The site on this target posed a problem of mixed chemistry: aromatic and aliphatic side chains, which favor burial, lay among charged ones, which need water or a polar partner. The target was a cyclophilin TM1367-like domain-containing protein from Candidatus Bathyarchaeota, possibly represented by a single domain, and the binder was a nanobody. All structures and effects described here were computed, and none was measured.

Target sequence: MAEGEFVRFLAPRSIDAIIRKLPVEGRAALYKEEVYFEIPVRLGKEKAKSTLEEGTIAFWPMGSALCIFFGKSQPYSPVNILGKITKNLKIFKKVKSGDTIKVELIS

Starting nanobody: QVQLQESGGGLVQPGGSLRLSCAASGFTFGPLPMRWYRQAPGEEREFVAFITGYGVVINYADSVKGRFTISRDNGKNTLYLQMNSLKPEDTAVYFCVAFGLFLPESWGQGTQVTVSS

Structure prediction before any mutation:
């Protein structure tokens, strides 16, 4: 189990919309050092970037997916930066395509 | 590299139905989100429908809501567009488009739909 933080001022509209839908779950898609899974949220670009640091949590508008970057990455499609994984980032190295990922608020 | 081929277009009378197919091939990192666009002569390409890789989100342009249905069969790597209650203003070349987070967007060559009395 990993933990992360949203930083609202990075993408306030995206974060508010996503929080309203939690808990969510989806099937993992894996590419190199990135995991993403679809969520039932429709959002446009919001301060979107294409160069990401390790540990970044982002939303991919074109695929309606939450993304976890556990390595440095340059996606072709820009993503809304939401925050960072703060605990147990390395667990994402064990995720396989098709695995179920569930995201819920803690406290 | 993703390769896309549309089929199923043709000439149909107003009120008729057509089912478009888009066959996809290439490397996969999971099912790709897919869209249908259309382009009438002298017009810009117009969004028609969207489906995520596992179908969690589906969205339609207002002009086709209730008449068109997007679907996919991931086992066959095929995207579909069921078009019912067709109108002359639906006349266009229809394109399927695949989007990857880590792949450039890929467009098919299009299939012509003509709705005419």
């Amino acid at each position: 189990m990993a933990e992360g933080e949203f930083v609202r001022f990075l993408a306030p509209r995206s974060i508010d919309a996503i929080i309203r839908k939690l808990p969510v779950e989806g099937r993992a898609a894996l590419y190199k050092e990135e995991v993403y899974f679809e969520i039932p949220v429709r959002l446009g670009k919001e301060k979107a970037k294409s160069t990401l640091e390790e540990g970044t949590i982002a939303f991919w508008p074109m695929g309606s997916a939450l993304c976890i970057f556990f390595g440095k990455s340059q996606p072709y499609s820009p993503v809304n930066i939401l925050g960072k994984i703060t605990k147990n980032l390395k667990i994402f190295k064990k995720v396989k395509s098709g695995d179920t990922i569930k995201v819920e608020l803690i406290s | 590299q993703v390769q896309l081929q549309e089929s199923g277009g043709g000439l149909v009378q107003p009120g008729g139905s057509l089912r478009l197919s888009c066959a996809a091939s290439g490397f996969t990192f999971g099912p790709l989100p897919m869209r249908w666009y259309r382009q009438a002569p002298g017009e810009e390409r117009e969004f028609v429908a969207f489906i995520t890789g596992y179908g969690v989100v589906i969205n339609y342009a207002d002009s086709v809501k209730g008449r068109f249905t997007i679907s996919r069969d991931n086992g066959k790597n095929t995207l579909y567009l069921q078009m019912n209650s067709l109108k002359p203003e639906d006349t266009a070349v229809y394109f399927c488009v695949a989007f990857g987070l880590f792949l450039p967007e890929s467009w098919g060559q299009g299939t012509q739909v003509t709705v005419s009395s």

Numbering ran sequentially along each chain, without an antibody scheme. Each mutant carried swaps in the nanobody and was compared with the template, the best design up to that point.

## Mutant 1: Leu101 to Met

Leu101, in CDR3, rested against target Tyr36, Trp60 and Pro75, with backbone hydrogen bonds to Tyr76 and Ser77. Its swap to Met left the ranking essentially unchanged, and Leu stayed. Met kept these contacts and also reached target Glu34, Cys67 and Phe69, suggesting that the pocket accepted another flexible, nonpolar chain without rewarding the extra reach.

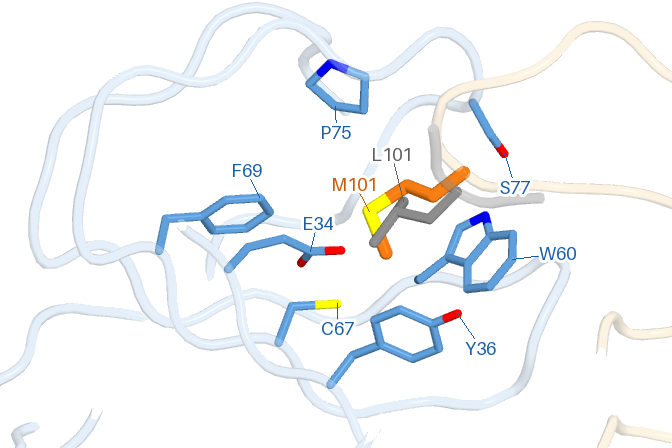
Leu101 to Met near target Tyr36, Trp60 and Pro75, with the old side chain gray, the new one orange and target residues blue. The close-ups each come from a single predicted structure, whose polar contacts are dashed; some don't hold up in repeat predictions, and the text doesn't count them.

## Mutant 2: Tyr54 to Gly

In CDR2, Tyr54 lay against target Arg27 and Glu38 and hydrogen-bonded to Glu38 through its backbone. The Gly mutant came out far behind in the prediction and could not be placed reliably on the target. Removing the ring probably cost packing and loosened the loop.

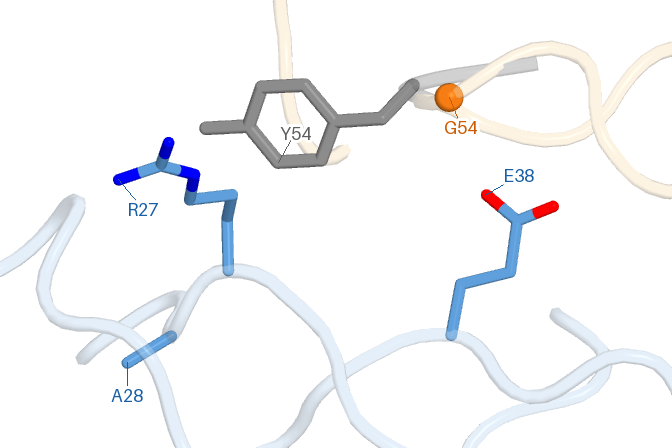
Tyr54 to Gly, with target Arg27, Ala28 and Glu38.

## Mutant 3: Phe102 to Lys

Phe102 of CDR3 contacted target Tyr31, Glu34 and Pro75. Lys here was predicted to diminish binding. No dependable binding mode emerged; despite the nearby glutamate, a positive charge seemed a poor substitute for nonpolar contact.

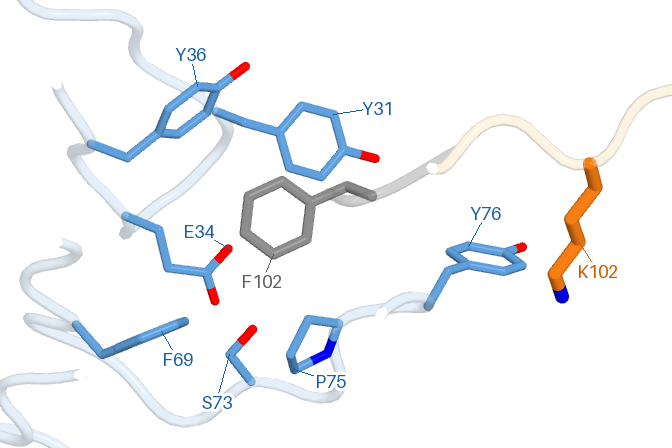
Phe102 to Lys, overlaid on the template's pose near target Tyr31, Glu34 and Pro75.

## Mutant 4: Tyr54 to His and Phe102 to Arg

These swaps replaced the ring beside target Arg27 and Glu38 and the ring beside Tyr31, Glu34 and Pro75. The mutant ranked far worse, and its position on the target was uncertain. Both sites became more polar, but neither swap could be blamed alone.

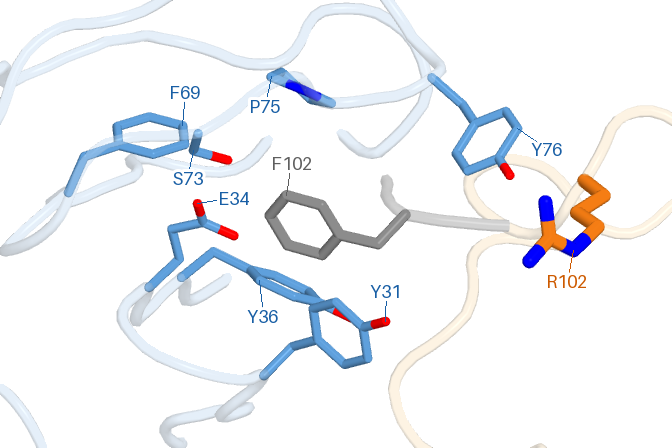
Phe102 to Arg, superimposed on the template's pose near target Tyr31, Glu34 and Pro75.

## Mutant 5: Phe29 to Asp

Phe29, in CDR1, leaned on target Tyr31. With Asp in its place, the nanobody was expected to be a stronger binder and became the template. Asp only grazed target Ala29, Leu30, Tyr31, Tyr36 and Ser97, so the contacts did not explain the gain.

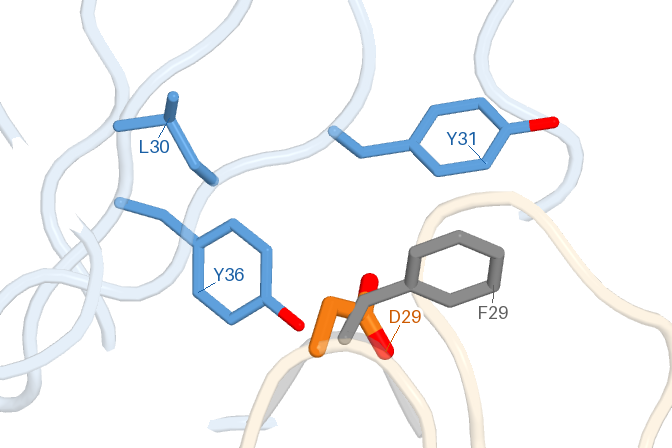
Phe29 to Asp, with target Leu30, Tyr31 and Tyr36.

## Mutant 6: Leu103 to Ile

Leu103 of CDR3 made only glancing contact with target Tyr76. The Ile mutant ranked about level, and Leu was retained. Ile touched Tyr76 just as lightly, so the change in branching probably had little to act on.

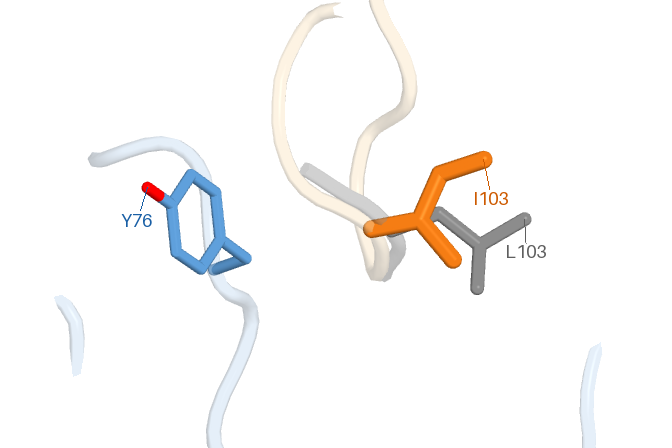
Leu103 to Ile beside target Tyr76.

## Mutant 7: Phe102 to Asp

In this template, Phe102 met target Tyr31, Glu34, Phe69 and Pro75. Swapping it for Asp was predicted to diminish binding sharply. The complex had no trustworthy arrangement, plausibly because nonpolar surface was lost and a negative charge was brought near Glu34.

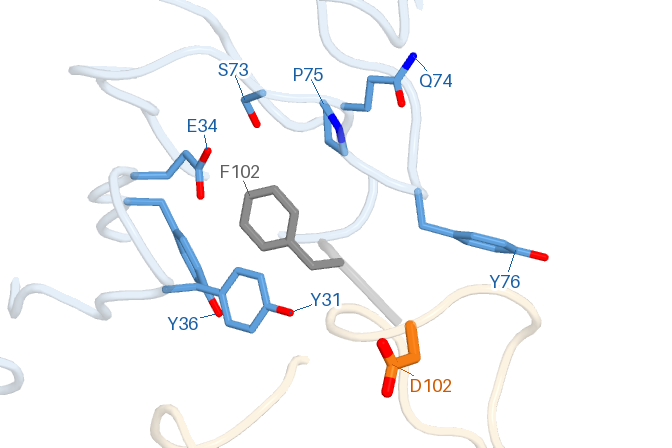
Phe102 to Asp, laid onto the template's pose near target Tyr31, Glu34 and Pro75.

## Mutant 8: Thr52 to Ala

Thr52, in CDR2, both touched and hydrogen-bonded to target Glu38. Ala came out behind in the prediction. It still touched Glu38 but lacked the hydroxyl for that bond, the likely cause of the decline. A new hydrogen bond from binder Arg35 to the backbone of target Met62 did not compensate.

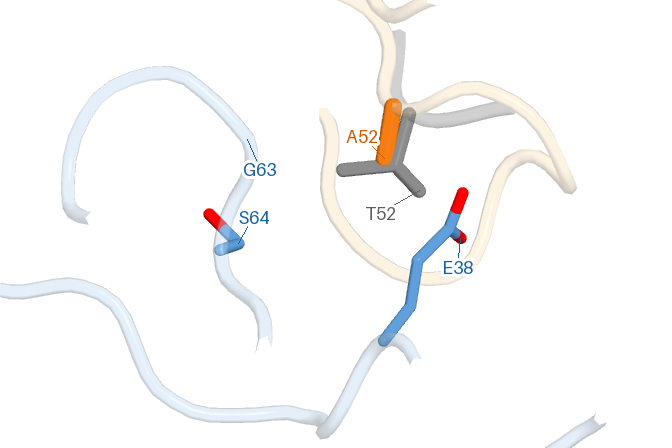
Thr52 to Ala, with target Glu38, Gly63 and Ser64.

## Mutant 9: Gly53 to Asp

The backbone of Gly53, also in CDR2, hydrogen-bonded to target Glu38. The Asp mutant was expected to be a much weaker binder, and no reliable complex was obtained. The added carboxylate may have repelled Glu38 or crowded a turn suited to glycine.

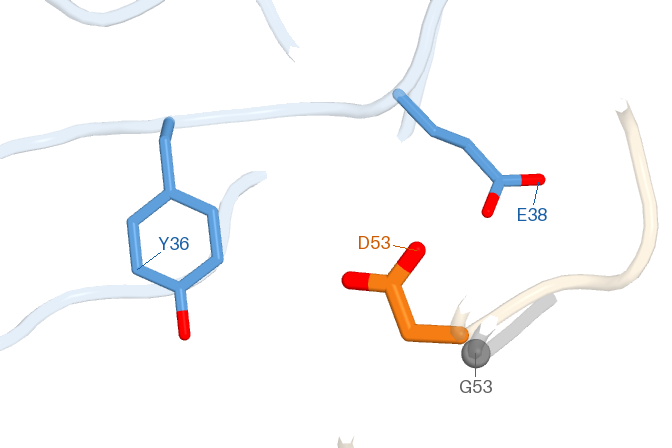
Gly53 to Asp near target Tyr36 and Glu38.

## Mutant 10: Pro104 to Met

Pro104 of CDR3 sat against target Tyr76. Its swap to Met ranked worse. Met kept the contact, which left the result unexplained, although proline's rigidity may have helped shape the loop.

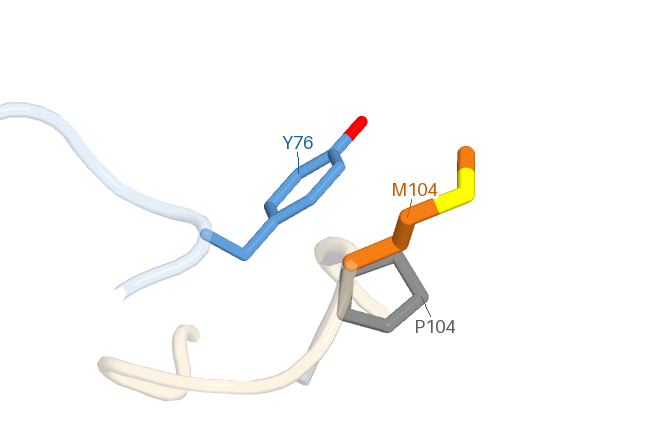
Pro104 to Met beside target Tyr76.

## Mutant 11: Leu101 to Tyr

Leu101 still occupied the pocket formed by target Tyr36, Trp60 and Pro75. Tyr came out far behind in the prediction. It hydrogen-bonded to target Glu34 and reached Cys67 and Val79, but the backbone bond to Ser77 disappeared, and binder Val57 lost contact with target Arg42. The bulky, rigid ring may have shifted how the nanobody sat.

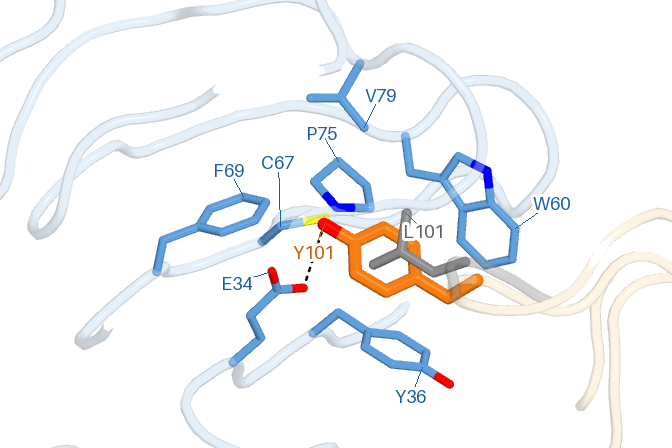
Leu101 to Tyr among target Glu34, Tyr36, Trp60 and Pro75.

## Mutant 12: Gly55 to Lys and Asn59 to Asp

In CDR2, Gly55 brushed target Glu38, while Asn59 touched and hydrogen-bonded to target Arg42. Together, the swaps were predicted to boost binding, and both entered the template. Lys55 remained marginal, whereas Asp59 formed a salt bridge with Arg42. Binder Phe50 also met Arg42, and binder Arg35 bonded to the backbone of target Met62 while nearing the like charge of Arg42. The salt bridge was a plausible source of the gain, but neither swap was tested alone.

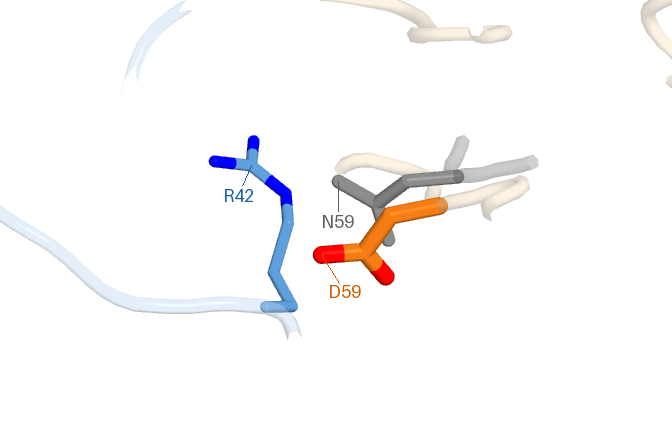
Asn59 to Asp beside target Arg42.

## Mutant 13: Phe102 to Asp in the updated template

Phe102 now contacted target Tyr31, Glu34, Phe69, Gln74 and Pro75. The Asp mutant again ranked worse, though less severely. Asp touched Tyr31 and formed a salt bridge with target Lys32, but lay close to Glu34. Binder Leu101 gained contact with Glu34, while binder Arg35 lost its bond to target Met62. Repulsion and lost packing apparently outweighed the ion pair.

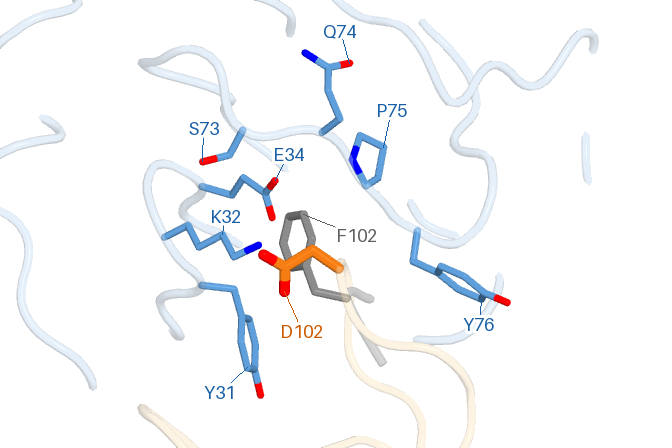
Phe102 to Asp, with target Tyr31, Lys32 and Glu34.

## Mutant 14: Thr52 to Tyr and Val56 to Asn

Thr52 hydrogen-bonded to target Glu38, and Val56 lay across Glu38, Ile39 and Pro40. The double mutant was expected to be a far weaker binder, with no convincing placement on the target. Crowding by Tyr or loss of valine's nonpolar contact could have been responsible.

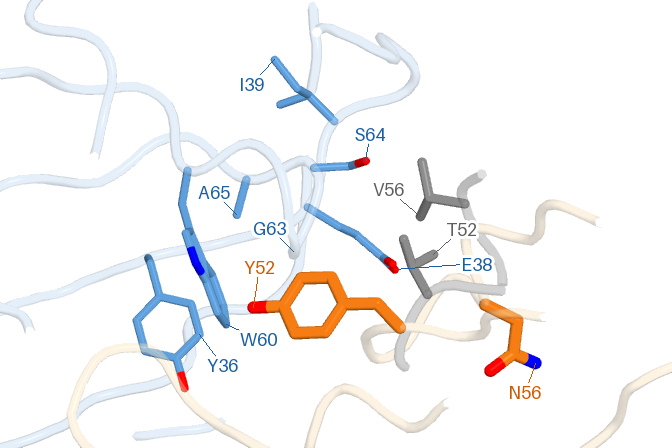
Thr52 to Tyr and Val56 to Asn near target Tyr36, Glu38 and Ile39.

## Mutant 15: Gly30 to His

Gly30, in CDR1, had no consistent contact with the target. His came out ahead in the prediction and was carried forward. It rested on target Ala29 and hydrogen-bonded to Tyr36, so the gain probably came from engaging unused surface with a ring able to make both kinds of contact.

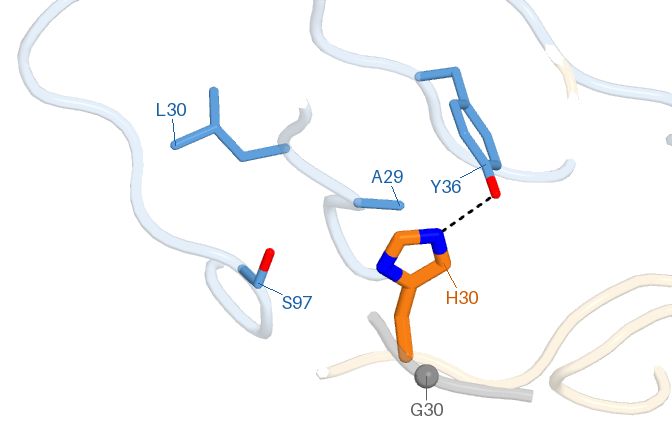
Gly30 to His, with target Ala29, Leu30, Tyr36 and Ser97.

## Mutant 16: Tyr54 to Phe and Asp59 to Gly

Tyr54 lay against target Arg27 and Glu38, and Asp59 paired with target Arg42. These swaps together were predicted to diminish binding. Phe preserved the contacts of Tyr, but Gly scarcely reached Arg42. Binder Arg35 lost its bond to target Met62, which binder Pro33 now touched. The missing salt bridge was the likelier cause, although the swaps were not separated.

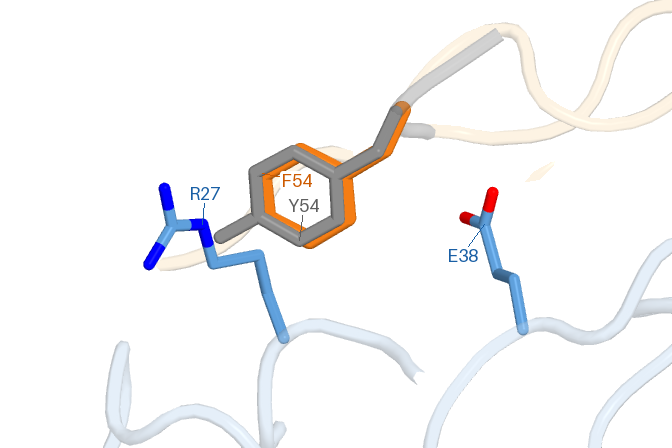
Tyr54 to Phe, with target Arg27 and Glu38.

## Mutant 17: Leu101 to Pro

Leu101 contacted target Tyr36, Trp60 and Pro75 and bonded to the backbone of Tyr76 and Ser77. With Pro, the design ranked worse. The backbone bonds survived, but contact with Pro75 was lost, suggesting that the compact ring underfilled the pocket. Binder Val57 also left target Arg42, while binder Phe50 met target Gly63.

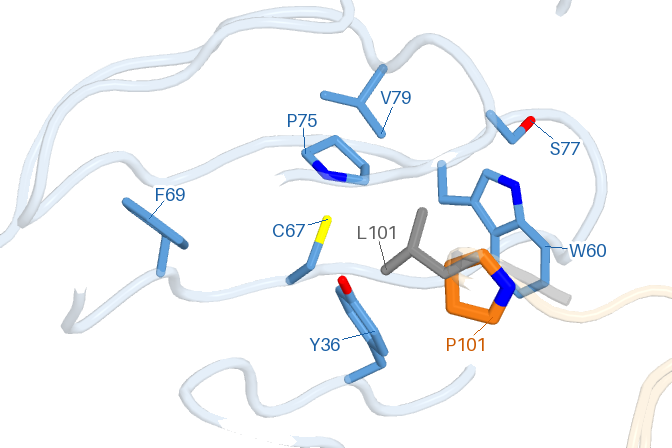
Leu101 to Pro among target Tyr36, Trp60 and Pro75.

## Mutant 18: Phe102 to Leu

Phe102 touched target Tyr31, Glu34, Phe69 and Pro75. Leu was predicted to boost binding and was kept. It contacted target Tyr31, Lys32, Glu34 and Ser73. In CDR1, Phe27 gained contact with target Tyr31, and His30 with target Leu30 and Tyr36, although binder Leu101 lost its backbone bond to target Ser77. A smaller, still nonpolar side chain may have let CDR1 settle closer.

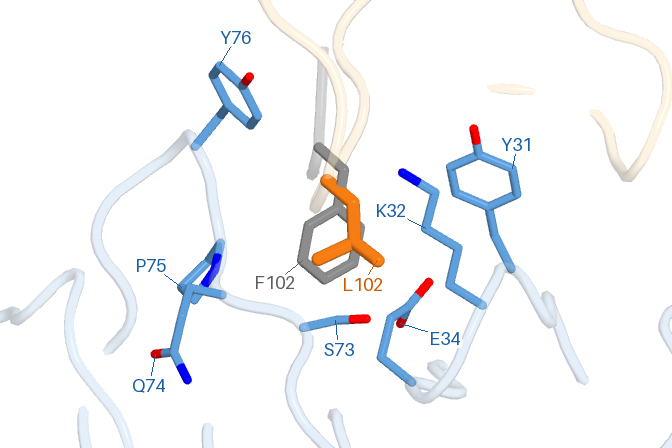
Phe102 to Leu, with target Tyr31, Lys32, Glu34 and Ser73.

## What the predictions favored

Mutant 18 was the best design overall and ranked far better than the start, with a confidently modelled interface. It carried Phe29 to Asp, Gly30 to His, Gly55 to Lys, Asn59 to Asp and Phe102 to Leu.

Final nanobody: QVQLQESGGGLVQPGGSLRLSCAASGFTDHPLPMRWYRQAPGEEREFVAFITGYKVVIDYADSVKGRFTISRDNGKNTLYLQMNSLKPEDTAVYFCVAFGLLLPESWGQGTQVTVSS

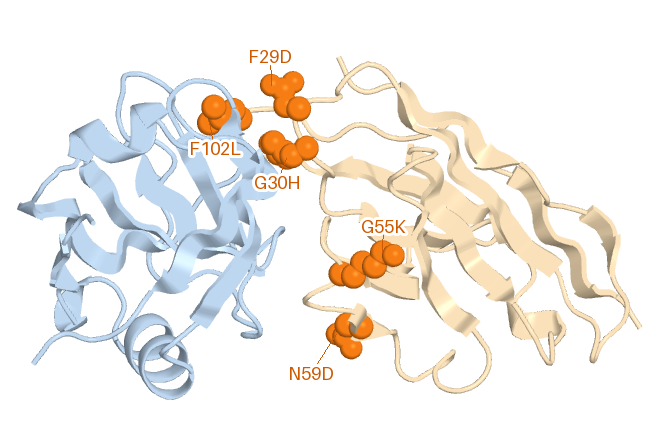
The final complex, with the target pale blue, the binder pale orange and side chains differing from the start as orange spheres.

In CDR3, the predictions favored Leu or Met at 101 for the pocket around target Tyr36 and Trp60, nonpolar Leu at 102 beside target Tyr31, and Pro at 104 against target Tyr76. In CDR2, they favored Thr52, Gly53 and a ring at 54, which together surrounded target Glu38 with hydrogen bonds and packing. Asp59, introduced with Lys55, supplied a countercharge for target Arg42. In CDR1, they favored His30 as a partner for target Tyr36, and Asp over Phe at 29 for reasons that remained unclear.

The changes to avoid, on these predictions, were a charge at 102, Tyr or Pro at 101, Asp at 53, and loss of the hydroxyl at 52, the ring at 54 or the proline at 104.